# Point mutations in a nanobody against an LTXXQ motif family protein

The target is an LTXXQ motif family protein from Flavobacteriaceae.

Target sequence: MKKIFFSTLFLFAISNVTFAQEKKEADAKTLAKAELNELVAEITLDNSLENGLYMLLVYKHDALAKATSDNERNAVYETMKSKLDGSLTPEQLKKLKSNKKLYENLIK

Starting nanobody, numbered sequentially along the chain: QLQLVESGGGLVQAGGSMRLSCAASGSVDSVWQGWHRQAPGKQRELVAAIFDDLTFYDDSVKGRFTISRDNTKNTVYLQMNSLKVEDTAVYYCARHAQLRGGKTYWGQGTQVTVSS

A model of the two together, with the target as the first chain:
């Protein structure tokens, strides 16, 4: 009885971990798409850059979902600021930063 | 002024491996570099991208393809392993140059054909 229960509990725990990872990845894409839609409403991007920034936003949400400390989360925010600022022309960045709420939401 | 030249395409059997190269000539100030592909009758889709130390992959190629960069040769690579027939496409490298008005530059494309 105990051996069977322990084996069943172990298999159940493995399945739950796999399901949670799949859900986090789907949530990251959904959140990233919503943020990308807000970004392209604010500034014009070509399709190649738009696709790249989508993937960067997916990276952000995936990394934040996996983060277990404030240090890890802050490292993600710094990465997002560096990569987002570095992806835009000065004119695009000025336009984006004029919407402070959107800019902060894209980074964090 | 910026020219991208792909090489390394060709015919390979399913399960095989192939490495594509994309050499840039001319002055380059690129923030995003990547590989796209276009299968017959389909739209061009992003396959893999690299930005500094970050790499990104389409779900269909994760775990099988690896993008990398050699800055000393100004070259971006796509290592393709465990190739499938559905990977058959023309592969294009691309670079997005931030300071040149945010424009994307494309290579000429290289055919990859995976036979069963």

All structures are computed, and every statement about binding rests on a prediction rather than a measurement.

1. The G101->K variant is predicted to be a worse binder than the starting design, which serves as the baseline. Glycine and lysine alike only graze target T89 from this CDR3 position. Nearby, binder Q98 loses its packing against target L88, and the backbone of binder T104 loses its hydrogen bond to target D46. Replacing the flexible glycine may disturb the loop without adding a useful contact.

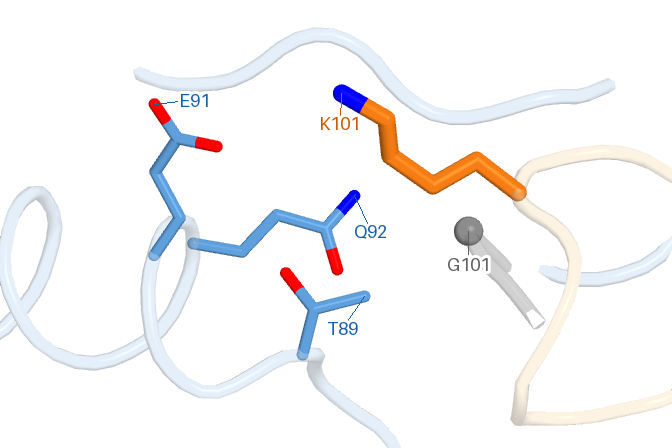
G101->K, with the old side chain in gray, the new one in orange, and target T89, E91 and Q92 in blue. In every panel, a dashed line is a polar contact in that particular model; the text follows the consensus of the predictions, so the two can differ.

2. As for T104->H, the nanobody is predicted to end up binding worse. The CDR3 threonine hydrogen-bonds to target D46 through both its side chain and its backbone, and rests against target S48. Histidine keeps only the S48 contact, which suggests that its ring cannot stand in for the small hydroxyl group. Binder K62 also comes close to the like charge of target K29.

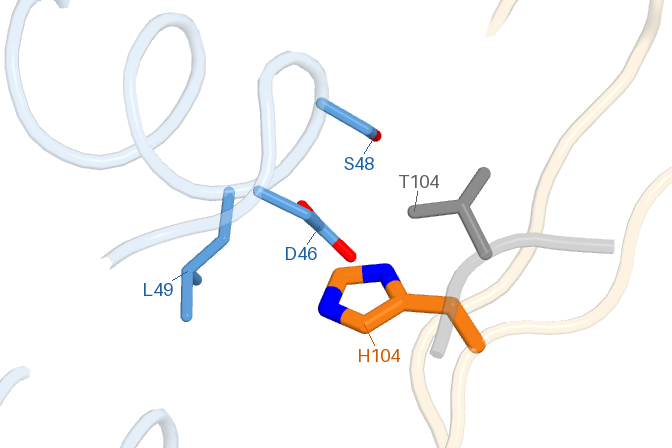
T104->H, shown with target D46, S48 and L49.

3. In the H96->Y variant, the modelled association is about as strong as in the baseline. The CDR3 histidine lies against target L49, whereas tyrosine meets target N51 and M55 in a shifted pose. Binder W32 trades its contacts with target L56 and S87 for packing against M55 and a hydrogen bond to the G52 backbone. Gains and losses appear to cancel, and the mutation is not kept.

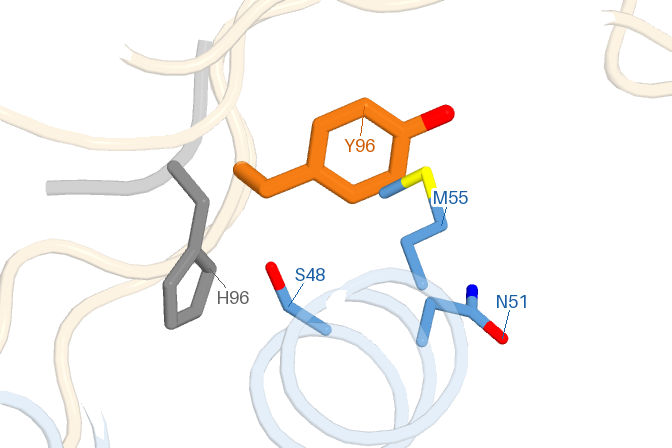
H96->Y with target S48, N51 and M55, the old binder overlaid on the new pose.

4. Once D53->G is introduced, the nanobody is expected to become a much weaker binder. The CDR2 aspartate forms a salt bridge with target K83, which glycine cannot supply. The candidate has no reliable docked structure, so its contacts are unknown; the missing charge and a looser loop are both plausible causes.

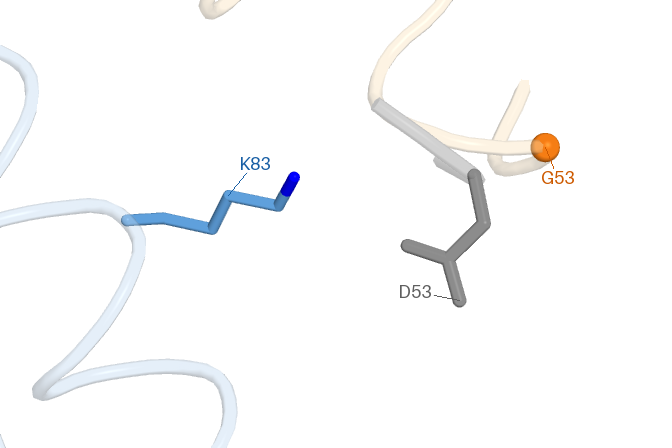
D53->G, shown with target K83.

5. Should F56->W be adopted, the prediction is that the target will be held far more weakly. The CDR2 phenylalanine sits against a hydrophobic helical patch formed by target M55, L56 and Y59. The tryptophan candidate cannot be placed with confidence, so it is only an inference that its larger ring system is too bulky here.

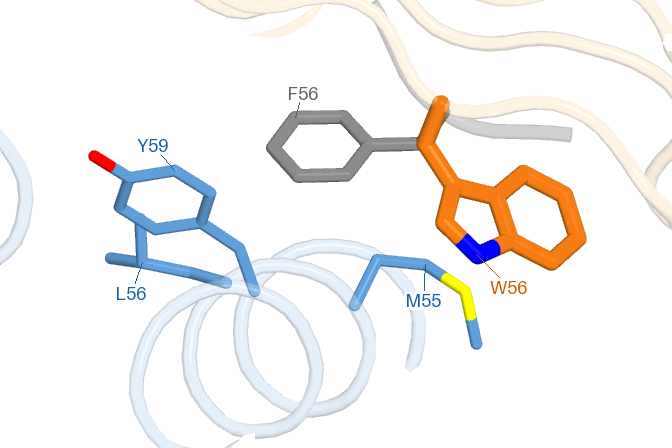
F56->W, shown with target M55, L56 and Y59.

6. The D52->Q variant looks, in the prediction, like a worse binder than the baseline. Glutamine in this CDR2 position still lies against target K83, but a hydrogen bond replaces the aspartate's salt bridge. Binder W32 also loses its contacts with target L56 and S87, while binder V31 and F51 gain packing. Together with the result at position 53, this suggests that both negative charges help to hold the lysine.

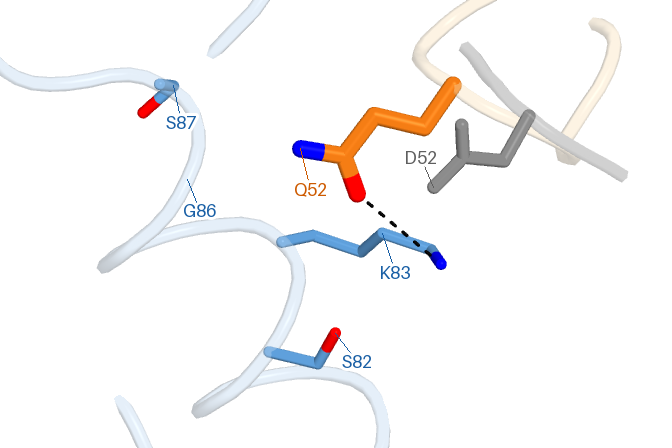
D52->Q, shown with target S82, K83, G86 and S87.

7. As for T104->K, predicted binding ends up far worse. The mutation removes the threonine that hydrogen-bonds to target D46 and touches target S48, and no dependable pose emerges. Although lysine could in principle pair with the aspartate, its long side chain may be a poor fit where a short one already reaches.

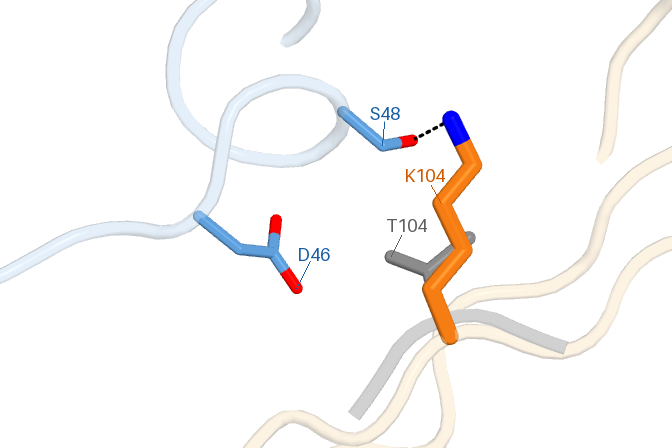
T104->K, shown with target D46 and S48.

8. In the H96->R variant, the computed hold on the target is weaker than in the baseline. Arginine keeps the contact with target L49 and adds a hydrogen bond to the backbone of target S87. However, the pose shifts, binder Q98 lets go of target L88, and binder T104 loses its backbone hydrogen bond to target D46. The new bond seems to cost the rest of CDR3 more than it contributes.

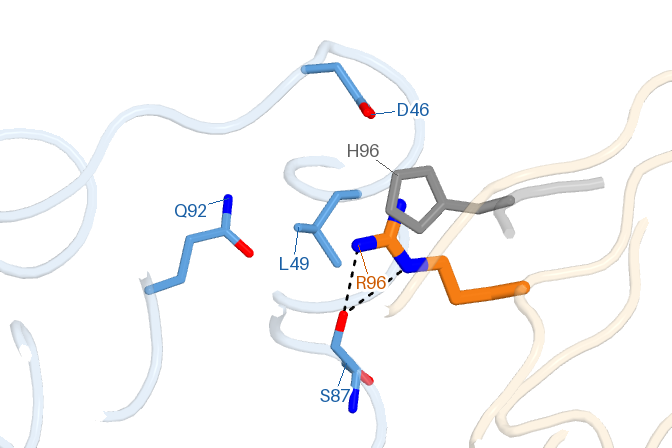
H96->R, shown with target D46, L49, S87 and Q92.

9. Once Q98->T is introduced, the nanobody is predicted to become a tighter binder. The CDR3 glutamine touches target L88 and hydrogen-bonds to its backbone. Threonine gives up that bond but nestles against both S87 and L88, where a target helix runs into a loop. A short, branched side chain may fit this surface better and has less freedom to lose on binding. This candidate becomes the baseline.

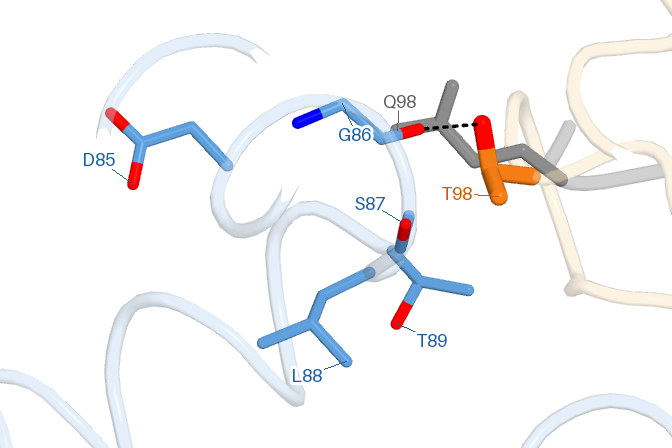
Q98->T, shown with target D85, G86, S87, L88 and T89.

10. Should F51->E be adopted, the target is expected to be held far more weakly. Glutamate preserves the CDR2 phenylalanine's contact with target K83 and adds a salt bridge to it. Elsewhere, binder H96 gains a hydrogen bond to the target S87 backbone, and binder T98 loses its packing against target L88. These contacts do not explain so large a drop. One possibility is that crowding another carboxylate beside binder D52 and D53 is costly.

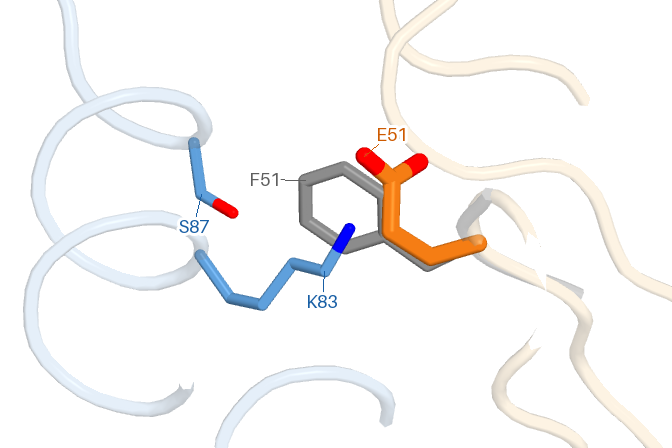
F51->E, shown with target K83 and S87.

11. The D58->S variant is modelled as neither a better nor a worse binder than the baseline. Both aspartate and serine make only glancing contact with target M55, so the charge at this CDR2 position probably contributes little. The baseline keeps its aspartate.

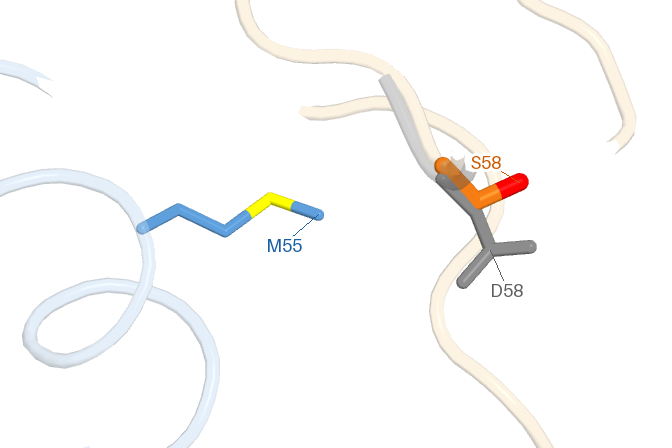
D58->S, shown with target M55.

12. As for T104->R, the nanobody is expected to end up binding far worse. The baseline threonine hydrogen-bonds to target D46 and sits against target S48, while the arginine candidate yields no trustworthy complex. As with histidine and lysine, a larger side chain appears unable to reproduce the threonine's close fit, even with a charge opposite to that of the aspartate.

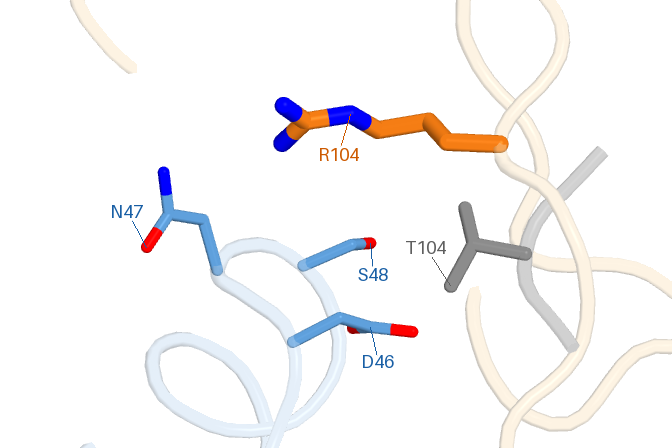
T104->R, shown with target D46, N47 and S48.

13. In the F56->L variant, predicted binding is far stronger than in the baseline. Leucine covers the same patch as phenylalanine: target M55, L56 and Y59. In CDR1, binder V31 now meets target K83 and G86 and forms a backbone-to-backbone hydrogen bond with the latter. Binder W32 loses its contacts with target L56 and S87, and binder H36 its packing against target S48. The smaller hydrophobic residue may let the nanobody settle more favorably, which also fits the result for tryptophan. The mutation joins Q98->T in the baseline.

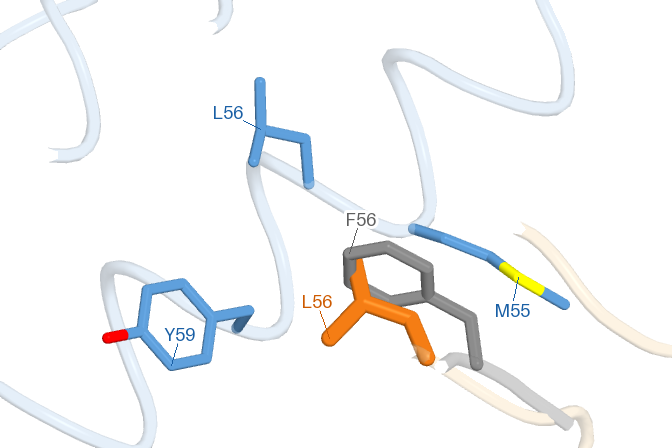
F56->L, shown with target M55, L56 and Y59.

14. Once G101->L is introduced, the modelled nanobody becomes a much weaker binder. Glycine skims target T89, and leucine does no more than skim target D46. The pose shifts, with binder W32 gaining contacts to target G52, M55 and L56 while binder V31 loses those to target K83 and G86. As with lysine here, the harm seems indirect, perhaps arising from a change in loop shape.

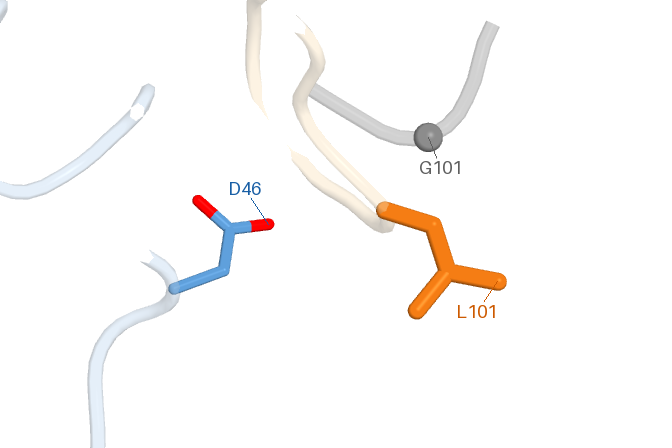
G101->L with target D46, the old binder overlaid on the new pose.

15. Should G102->K be adopted, the computed grip on the target will be far weaker. This CDR3 glycine is only marginally in contact with target D46 and T89, and lysine makes fuller contact with T89. In exchange, binder T98 comes away from target L88, and binder V31 loses its packing against target K83 and its hydrogen bond with target G86. This glycine, too, may be needed for the conformation it permits.

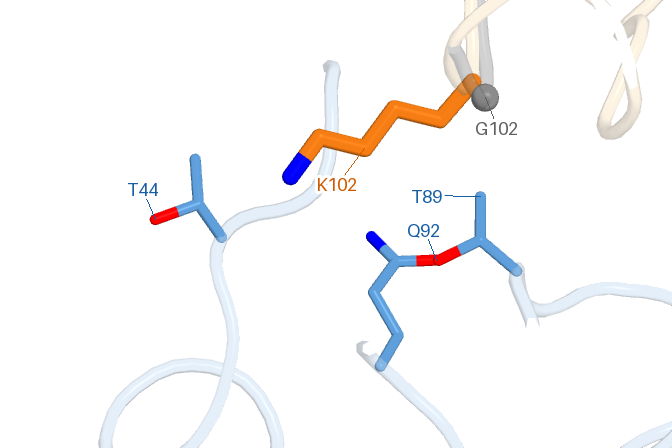
G102->K, shown with target T44, T89 and Q92.

16. The L54->Y variant looks, by prediction, like a far worse binder than the baseline. The CDR2 leucine contacts both Y59 and K83 of the target. Tyrosine keeps Y59 but reaches target D62 in place of K83, and the pose moves. Binder W32 and A49 gain contact with target M55, but binder V31 separates from target G86. The longer aromatic side chain probably pushes the nanobody out of its previous seating.

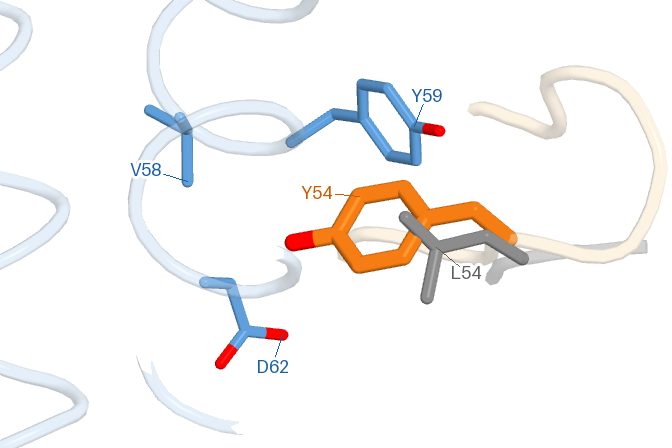
L54->Y with target V58, Y59 and D62, the old binder overlaid on the new pose.

17. As for H96->L, computed binding ends up far worse. In this baseline, histidine only brushes target D46, L49 and S87, and leucine is just as loosely placed beside target S48 and G52. The pose nevertheless shifts, and binder V31 loses its packing against target K83 and its hydrogen bond with target G86. Tyrosine and arginine also move the pose, suggesting that position 96 helps set the nanobody's orientation, although tyrosine does so without a predicted cost in the starting design.

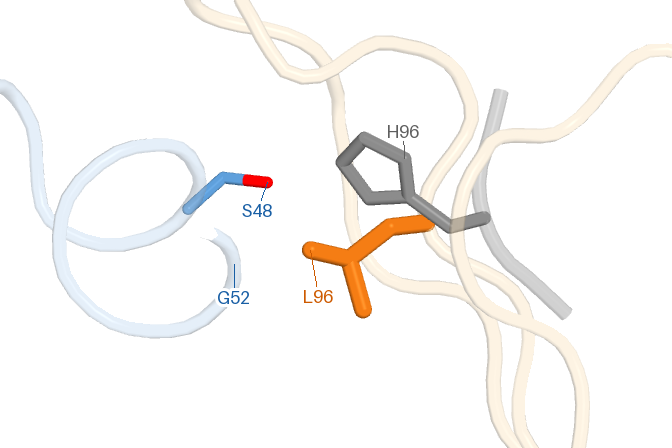
H96->L with target S48 and G52, the old binder overlaid on the new pose.

18. Once F51->W is introduced, the nanobody is predicted to become a far weaker binder. Phenylalanine in this baseline fits against target G52, L53, L56 and K83. Tryptophan loses L53 and adds a hydrogen bond to target S87, while binder T98 gains one to the target G86 backbone. Binder V31, however, loses its own bond with G86 and its contact with target K83. Given the glutamate result as well, the site appears to prefer a nonpolar side chain of about phenylalanine's size.

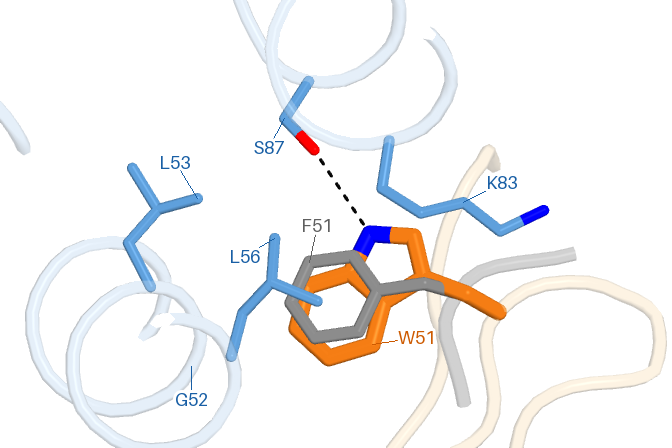
F51->W, shown with target G52, L53, L56, K83 and S87.

The best design overall is Q98->T/F56->L. It is predicted to bind far better than the starting nanobody, and its interface is modelled with confidence.

Final sequence: QLQLVESGGGLVQAGGSMRLSCAASGSVDSVWQGWHRQAPGKQRELVAAIFDDLTLYDDSVKGRFTISRDNTKNTVYLQMNSLKVEDTAVYYCARHATLRGGKTYWGQGTQVTVSS

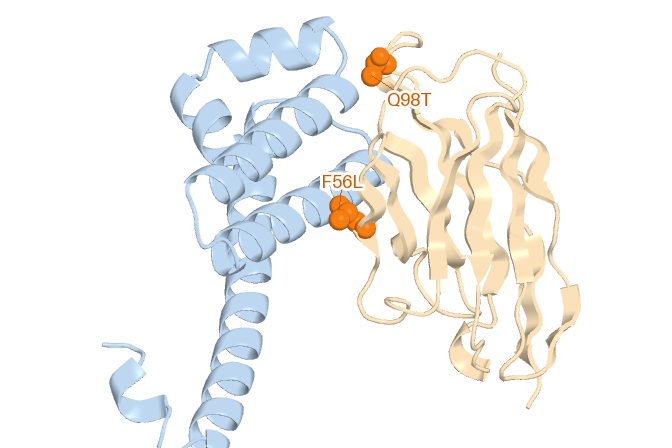
The whole final complex, with the target in pale blue, the binder in pale orange and the Q98->T/F56->L side chains as orange spheres.

The predictions favor a binder that covers the target's helical surface with moderately sized hydrophobic groups and meets target K83 with negative charge. In CDR2, that means leucine at position 56 against target M55, L56 and Y59, phenylalanine at 51, leucine at 54, and aspartates at 52 and 53 for the salt bridges. In CDR3, they favor short polar side chains: threonine at 98 against target S87, L88 and T89, and threonine at 104 bonded to target D46. Binder V31 and W32 in CDR1 and H36, L46, D59 and W106 in the framework complete the modelled interface, although no mutation tests them directly.

The same predictions argue against larger aromatic residues at binder positions 51, 54 and 56, an extra acid at 51, and removal of the charge at 52 or 53. They also disfavor large or basic residues at 104, arginine or leucine at 96, and bulky replacements for the glycines at 101 and 102. A new hydrogen bond or salt bridge is not enough to improve predicted binding. The favored mutations appear to be those that fit the available space, and the backbone pairing of binder V31 with target G86, lost in every weaker variant of the final design, looks worth preserving.